# Side-chain replacements in a minibinder against a Corallococcus exo-alpha-sialidase

The target was an exo-alpha-sialidase from Corallococcus sp. CA049B, or possibly one domain of it. Its binding site comprised a strand edge, a largely hydrophobic patch on the neighbouring strands, and the loops bordering that patch.

Target sequence: MALGLGQYILDCYALNVASERETWFYSYSDFPLVRMRPGQPSTVWSSPVHGARAIAVNDTHVLFGGNYDDKPLLQLYRLDYRGHQRLGPVARVVLTDETGRAWQPSWLKGRGPWLHGAEGTRHFRVHLEELLARAGAT

Starting minibinder of 76 residues: RIRLTVTLRPDPDDPDVVLADVVIRMDDGPPTEERYTYRATRDGDRWTAESLDPIPEEMADVDAFTRNFIIFLLEN

Predicted complex (target, then binder):
């Protein structure tokens, strides 16, 4: 019964609910990316991305949406499960419409492998595996 | 952006039950603050958590995250 202690505070840039039993957060200070699975140890990666507004995830990659300076910038990283659990850069992509204009989303949100966003009344979503396939074809 | 503040309260009559008072602040627009009480229950080596308060549909993802965070705290 030992916990009768006070408070726990979590401040997040972004969270991601991949499923009822797998959630992720991306937090302030040292910018850790954390995966939580009930009944299993959590996994922590050190993130080089600062100020991302949203994350999309699967077992092998994370997609960061935005940063402090560039709202339309998407940054794809590989999850490294060895050593110090670092993120390996894969691609940097700016989402554009059919005219080549960059999307300027007013909000971004991730759920599992999907990154959602909107600019005014225009909505988009990106699946990280589709972005990964495009990066490999380039 | 989200801040979760979780206060854990063991049930004095049941060592397999912990209550969690959760304050959720979101600042994606006008600042909002939501308060929920969760009940965590231990079954063997595993914890589960559920809200004792109704969860609006728009809060479903935050509810799922909060349940997992409470379990994470109890397992660590």
């Amino acid at each position: 019964m030992a916990l009768g202690l006070g408070q726990y505070i979590l401040d997040c840039y972004a969270l991601n609910v991949a499923s009822e039993r797998e959630t992720w957060f991306y937090s302030y200070s040292d910018f850790p990316l954390v995966r939580m699975r009930p009944g299993q140890p959590s996994t922590v990666w050190s993130s080089p991305v600062h100020g991302a507004r949203a994350i999309a995830v699967n077992d092998t990659h994370v997609l960061f949406g935005g940063n402090y300076d560039d709202k339309p910038l998407l940054q794809l990283y590989r999850l490294d499960y060895r050593g110090h659990q670092r993120l390996g850069p894969v691609a940097r992509v700016v989402l554009t419409d059919e005219t080549g204009r960059a999307w300027q989303p007013s909000w971004l949100k991730g759920r599992g492998p999907w990154l959602h966003g909107a600019e005014g009344t225009r909505h988009f979503r990106v699946h990280l595996e589709e972005l990964l396939a495009r990066a490999g074809a380039t | 952006r989200i801040r979760l503040t979780v206060t854990l309260r063991p049930d004095p009559d049941d060592p397999d039950v912990v209550l969690a008072d959760v304050v959720i602040r979101m600042d994606d627009g006008p600042p909002t603050e939501e308060r929920y009480t969760y009940r965590a229950t231990r079954d063997g080596d595993r914890w589960t958590a559920e809200s004792l308060d109704p969860i609006p549909e728009e809060m479903a993802d935050v509810d799922a995250f909060t349940r997992n965070f409470i379990i994470f705290l109890l397992e660590n």

All structures and outcomes here were computed, not measured, and real binding may differ.

In the starting model, the binder's first strand paired with the target backbone at Y8, L10 and C12. The binder's helix covered target L10, L15, F25 and M36 and reached the loops around E20 and P38. Each mutant was made from the running best, initially the starting design, and compared with it. Replacements were carried forward only where stated.

## The first and fourth strands

The first mutant, T to Q at position 7, ranked about the same as the starting design. The threonine, on the binder's first strand, had only grazed target G6 and Q7. The longer glutamine hydrogen-bonded to the backbone of target G6 and rested against target Q7, but these additions brought no evident benefit.

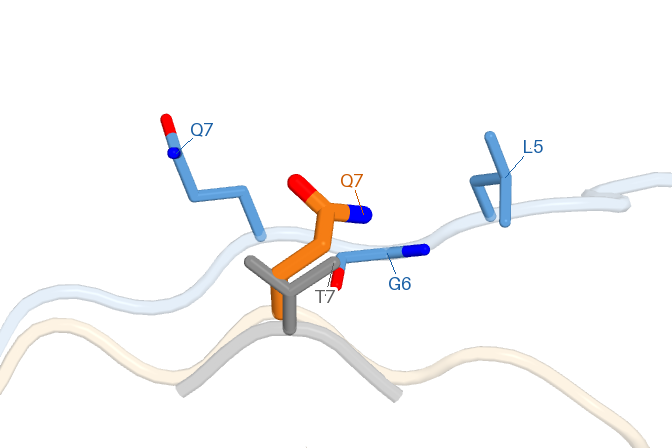
T to Q at binder position 7 is shown with the old side chain in gray, the new one in orange, and target L5, G6 and Q7 in blue. Each close-up shows one of several predicted models, with close polar atoms joined by dashes; the description keeps to bonds found in a majority of the models.

On the fourth strand, R to F at position 46 left predicted affinity essentially unchanged. The arginine had placed its positive charge near target R21. Phenylalanine removed that potential repulsion but made only glancing contact with target G39.

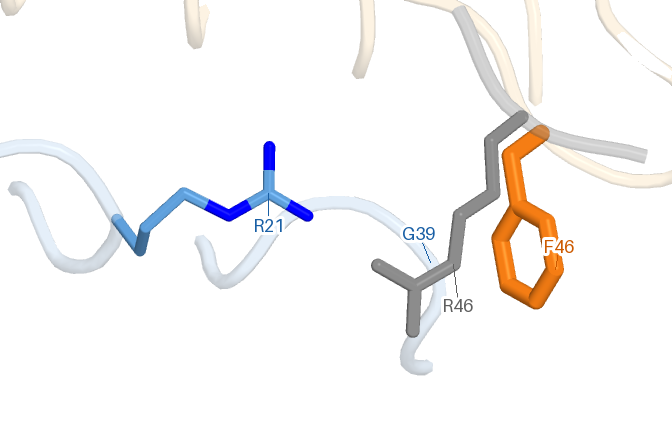
R to F at binder position 46 is shown beside target R21 and G39.

## The helix and the paired strand

A mutant combining A to E at position 60 with F to V at position 72 ranked better and became the running best. Both positions lay in the helix, and neither residue at 60 made a lasting contact with the target. Binder F72 had lain against target M36 and S42, whereas valine touched only M36. The contacts did not explain the gain, and neither replacement could be credited alone.

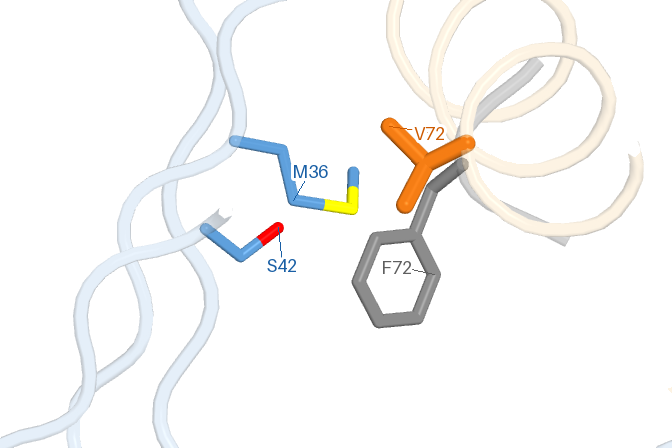
F to V at binder position 72 appears with target M36 and S42.

With I to F at position 2 and F to A at position 69, predicted affinity was lower. Binder F2 kept the backbone hydrogen bond to target C12 and the contact with L15, and added packing against C12. In the helix, binder A69 still met target M36 but no longer reached L10. Poorer coverage of the hydrophobic patch was a plausible cause, although the bulkier residue at position 2 could also have contributed.

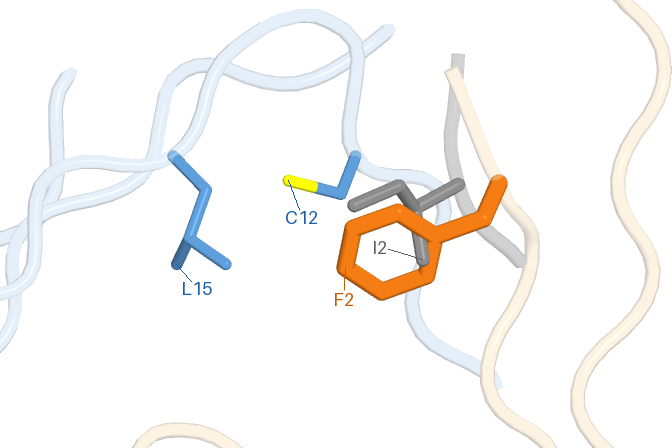
I to F at binder position 2 is drawn with target C12 and L15.

T to Q at position 7, tried on the new running best, made no appreciable difference to the ranking. Here the threonine had hydrogen-bonded to target Q7. Glutamine leaned on that residue and bonded to the backbone of target L5 instead, apparently an even exchange.

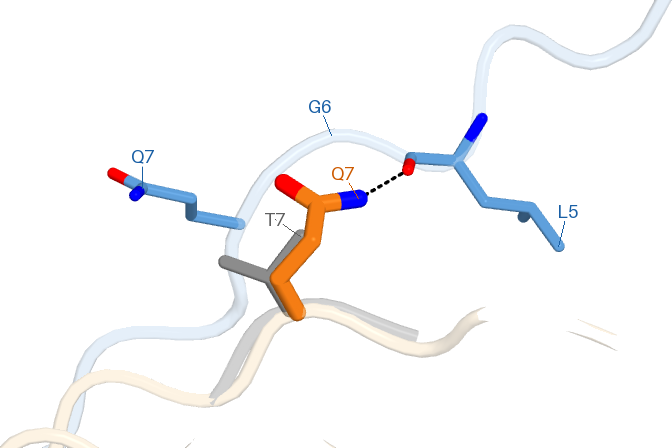
T to Q at binder position 7 appears beside target L5, G6 and Q7.

V to Y at position 72 gave higher predicted affinity and was carried forward. Where valine had reached only target M36, tyrosine lay along M36, R37 and P38 and hydrogen-bonded to the backbone of Q40 and S42. A broad ring suits a surface of methionine and proline, and fuller coverage of this loop probably helped. Elsewhere, binder R46 settled against target R21, while binder N68 moved its hydrogen bonding from target E20 to S19 and T23.

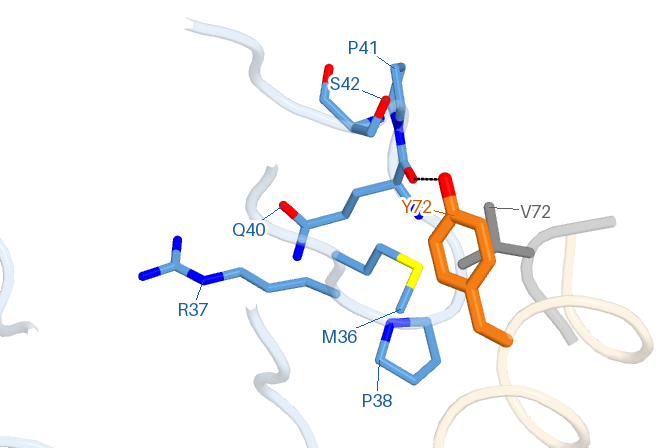
V to Y at binder position 72 is shown with target M36, R37, P38, Q40, P41 and S42.

The pair W to F at position 47 and N to V at position 68 ranked level with the running best. Binder position 47, on the fourth strand, went from no persistent contact to brushing target R21. In the helix, valine gave up the asparagine's hydrogen bonds to target S19 and T23 but fitted against E20 through T23 and P38. Wider packing may have offset the lost polar contacts.

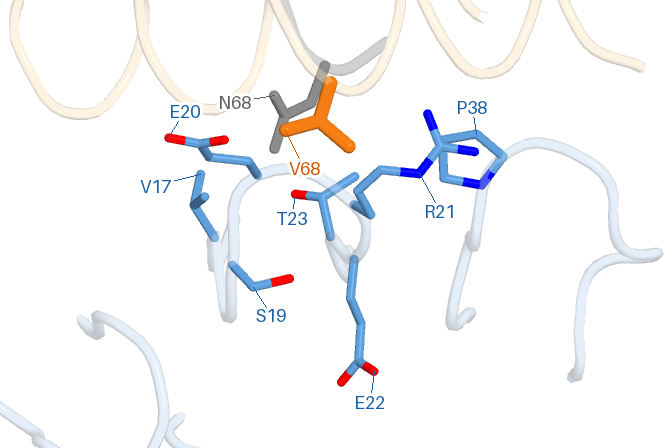
N to V at binder position 68 is drawn among target V17, S19 through T23, and P38.

A to K at position 64, together with N to L at position 68, ranked worse. Lysine touched target V17 as alanine had, and leucine exchanged the asparagine's hydrogen bonds for packing against target R21 through T23 and P38. Binder R46 lost its packing with target R21, as did binder Y72 with target R37. Either a charge beside a hydrophobic residue or extra bulk under the helix might have been responsible.

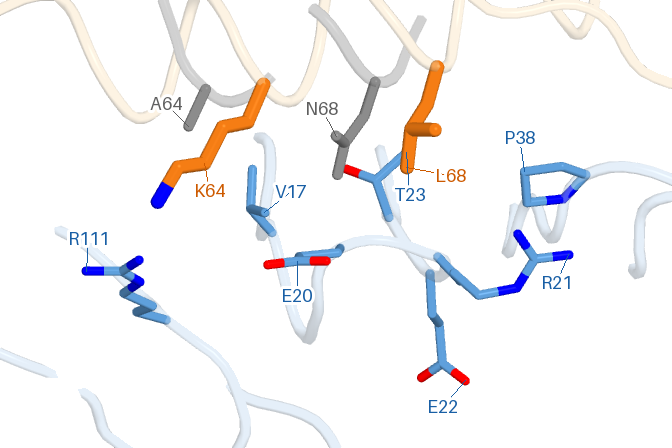
N to L at binder position 68 and A to K at position 64 appear with target V17, E20 through T23, P38 and R111.

Predicted affinity was lower when I to F at position 2 accompanied F to G at position 65. Binder F2 again added packing against target C12. Binder F65 had sat among target L10, L15, T23, F25 and M36, while glycine scarcely reached L15 and V17. Uncovering that patch offered one explanation, but the effects of the two replacements could not be separated.

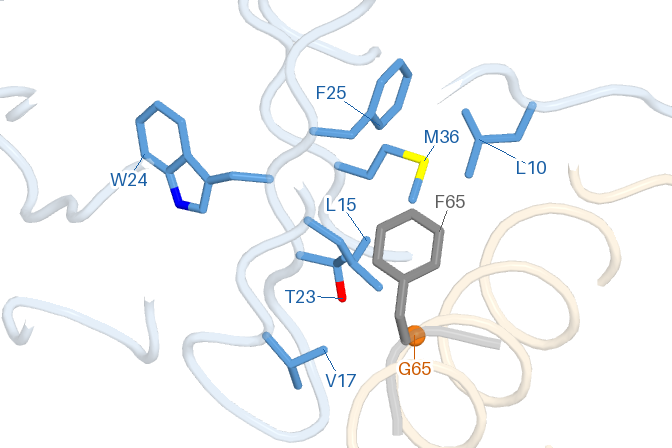
F to G at binder position 65 is shown with target L10, L15, V17, T23, F25 and M36.

A mutant with I to L at position 2, R to H at position 3 and A to Y at position 64 ranked worse. Leucine preserved strand pairing but lost contact with target L15. Histidine stayed against target I9 and D11 but, being shorter and usually neutral, lacked the arginine's salt bridge to D11. Tyrosine traded contact with target V17 for packing and a hydrogen bond at E20. Any of these losses might have mattered, even though binder R1 took up a salt bridge with target D11.

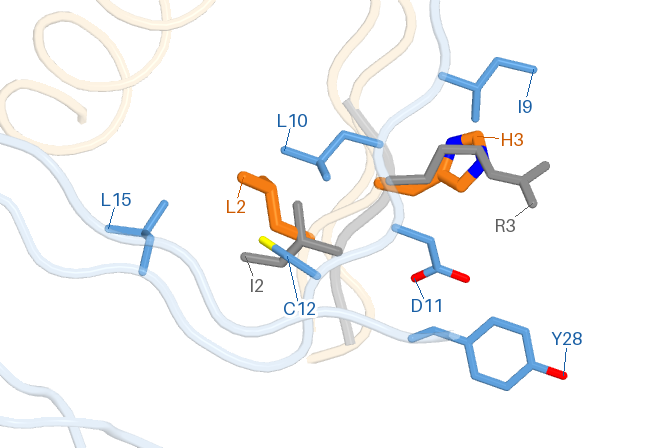
I to L at binder position 2 and R to H at position 3 are drawn with target I9 through C12, L15 and Y28.

## The rim and the hydrophobic patch

R to Q at position 46 lowered predicted affinity. Despite their like charges, binder R46 had been resting against target R21, whereas glutamine held no stable contact. Arginines can stack through their flat ends, and such packing may have outweighed the repulsion. This reading also fitted the neutral result for phenylalanine, which was tried before that packing had formed.

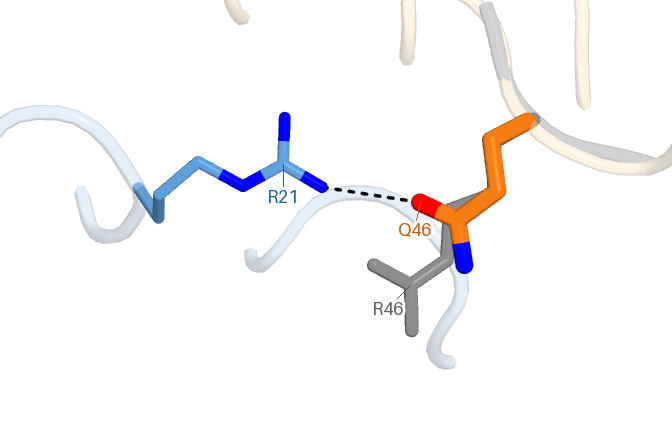
R to Q at binder position 46 is shown near target R21, with the old binder superimposed on the new pose.

Adding a hydroxyl through F to Y at position 65 produced a mutant that ranked worse. Tyrosine retained all the phenylalanine's neighbours and also touched target V17, so its contacts alone did not account for the result. One possibility was the cost of placing a polar group in a largely nonpolar patch without a hydrogen-bond partner.

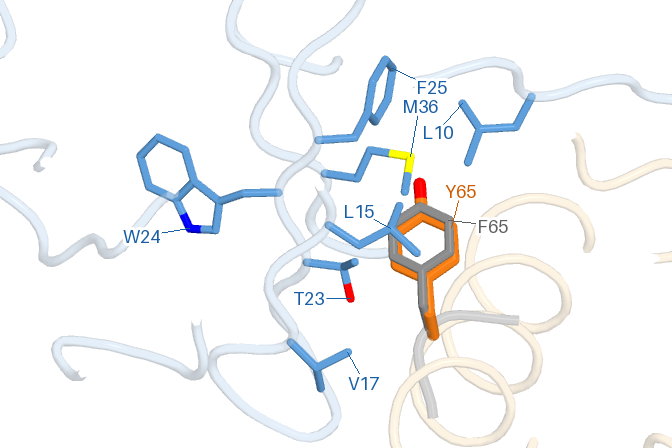
F to Y at binder position 65 appears among target L10, L15, V17, T23, F25 and M36.

At the binder's C terminus, N to H at position 76 led to lower predicted affinity. Asparagine had nestled against target G39 and hydrogen-bonded to the backbone of G39 and Q40. Histidine only skimmed target P41, suggesting that a hold on this loop had been lost without adequate compensation.

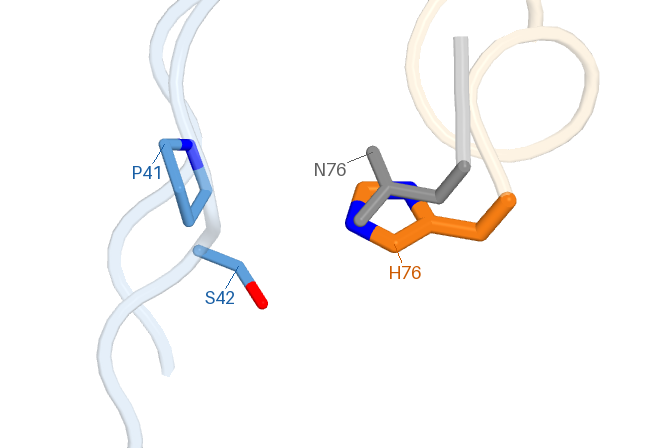
N to H at binder position 76 is shown beside target P41 and S42, with the old binder overlaid on the new pose.

The ranking stayed about the same with V to I at position 6. Both residues paired with target Y8 through the backbone, an interaction that an extra side-chain carbon would not be expected to alter. Both are also beta-branched and well suited to a strand.

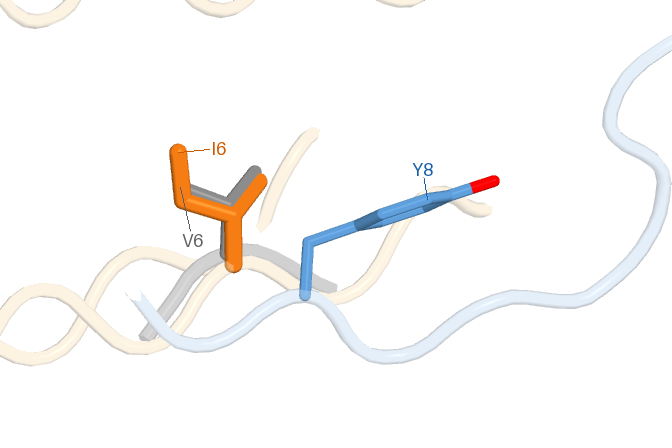
V to I at binder position 6 is drawn with target Y8.

A charge reversal, R to D at position 46, ranked worse. Aspartate might have been expected to attract target R21, but the short side chain formed no salt bridge or other lasting contact. As with glutamine, the loss of the arginine's packing was the likeliest explanation.

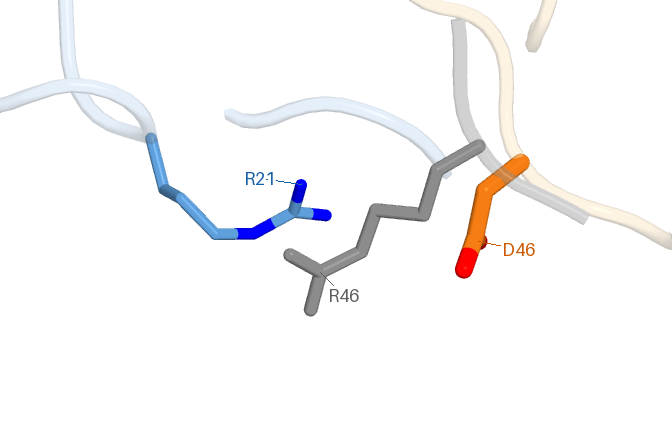
R to D at binder position 46 appears beside target R21.

## The helix face and the target loops

D to G at position 45, N to V at position 68 and I to A at position 71 together gave higher predicted affinity, and all three entered the running best. Binder position 45, in a loop, had no regular target contact before or after. Binder V68 again replaced hydrogen bonds with packing along target E20 through T23 and P38, and binder A71 kept the contact with P38 despite its smaller size. Because V68 had appeared in a neutral mutant earlier, the gain may have depended on the accompanying replacements, but none was tested alone.

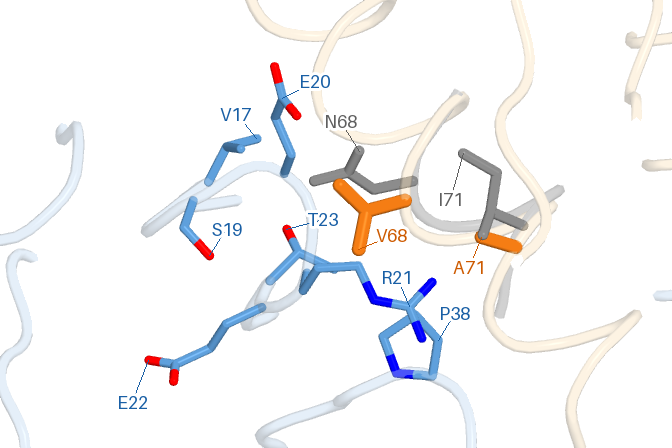
N to V at binder position 68 and I to A at position 71 are shown with target V17, S19 through T23, and P38.

Y to T at position 72 ranked worse. Threonine kept contact with target M36 and P38 but fell short of R37. Like the comparison between valine and tyrosine, this suggested that a small branched side chain covered the loop less well than a ring. The earlier gain on going from phenylalanine to valine did not follow that pattern, but it had come with a second replacement and in a different background.

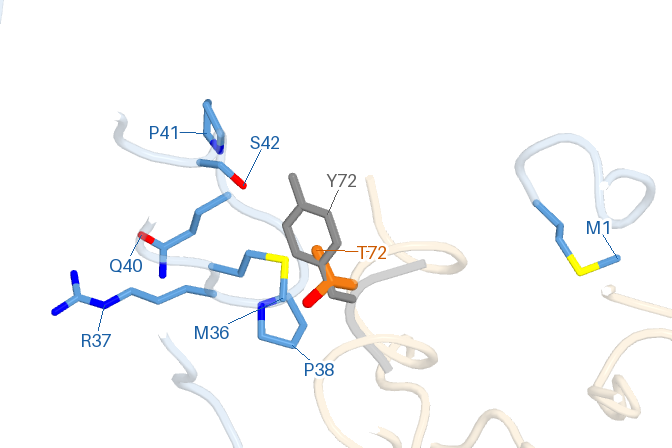
Y to T at binder position 72 is drawn with target M36, R37, P38 and Q40 through S42.

Combining F to G at position 65 with N to Q at position 76 left predicted affinity about where it was. Glycine again gave up the ring's packing, keeping only faint contact with target L15, V17 and T23. Binder position 76 exchanged its bonds to target G39 and Q40 for a backbone hydrogen bond with M1. Meanwhile, binder L4 gained contact with target L10, and binder F69 with target Y8 and I9. These adjustments may have compensated, so the ring at 65 could not be called indispensable.

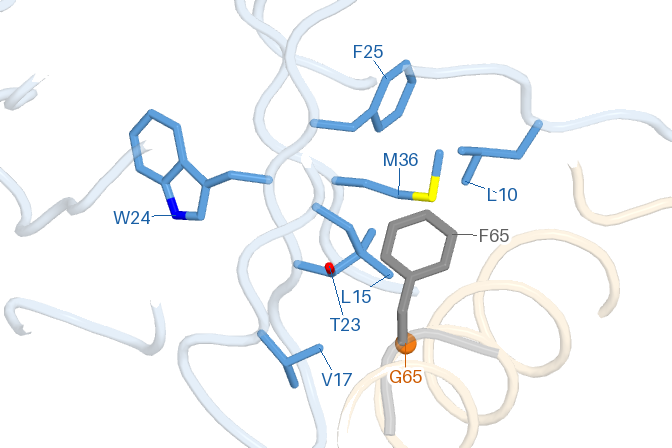
F to G at binder position 65 appears with target L10, L15, V17, T23, F25 and M36.

Y to F at position 72 ranked on a par with the running best. Phenylalanine covered target M36, R37 and P38 just as tyrosine did, implying that in this background the ring mattered more than the hydroxyl.

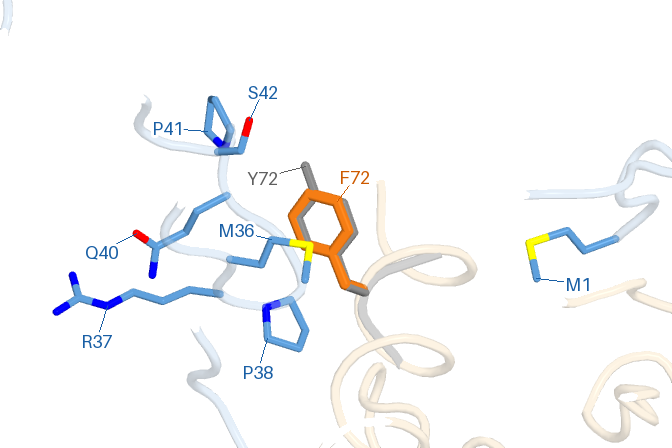
Y to F at binder position 72 is shown beside target M36, R37, P38 and Q40 through S42.

## The whole interface

The best design overall came from the mutant with replacements at positions 45, 68 and 71. It ranked far better than the start, and its interface was predicted with confidence. In all, it carried D to G at position 45, A to E at position 60, N to V at position 68, I to A at position 71 and F to Y at position 72.

Final sequence: RIRLTVTLRPDPDDPDVVLADVVIRMDDGPPTEERYTYRATRDGGRWTAESLDPIPEEMEDVDAFTRVFIAYLLEN

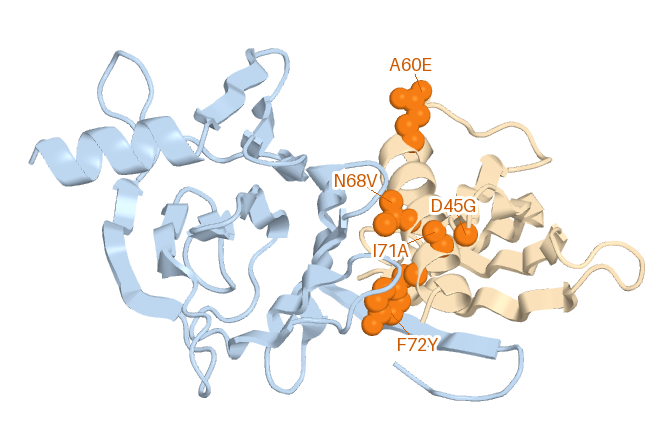
The final complex is shown with the target in pale blue, the binder in pale orange, and side chains that differ from the start as orange spheres.

The predictions favored a binder that paired a strand with the target's edge from G6 to C12 and laid a hydrophobic helix face beside it. On that strand, the best design kept binder I2 against target L15 and binder R3 in a salt bridge with target D11, while positions 6 and 7 tolerated the modest changes tried. On the helix, binder F65 and F69 covered the patch around target L10 and M36. The clearest preference was for an aromatic ring at binder position 72, spanning target M36 to P38. Small nonpolar residues at 68 and 71 were favored as a set with glycine at 45. At the rim, the predictions preferred binder R46 against target R21, and binder N76 against the backbone of target G39 and Q40.

Single replacements to avoid, on this computed evidence, were tyrosine at binder position 65, threonine at 72, histidine at 76, and glutamine or aspartate at 46. Larger residues at 64, changes at 2 and 3, leucine at 68 and alanine at 69 were disfavored only in combinations, and removing the ring at 65 was costly in one pairing but neutral in another.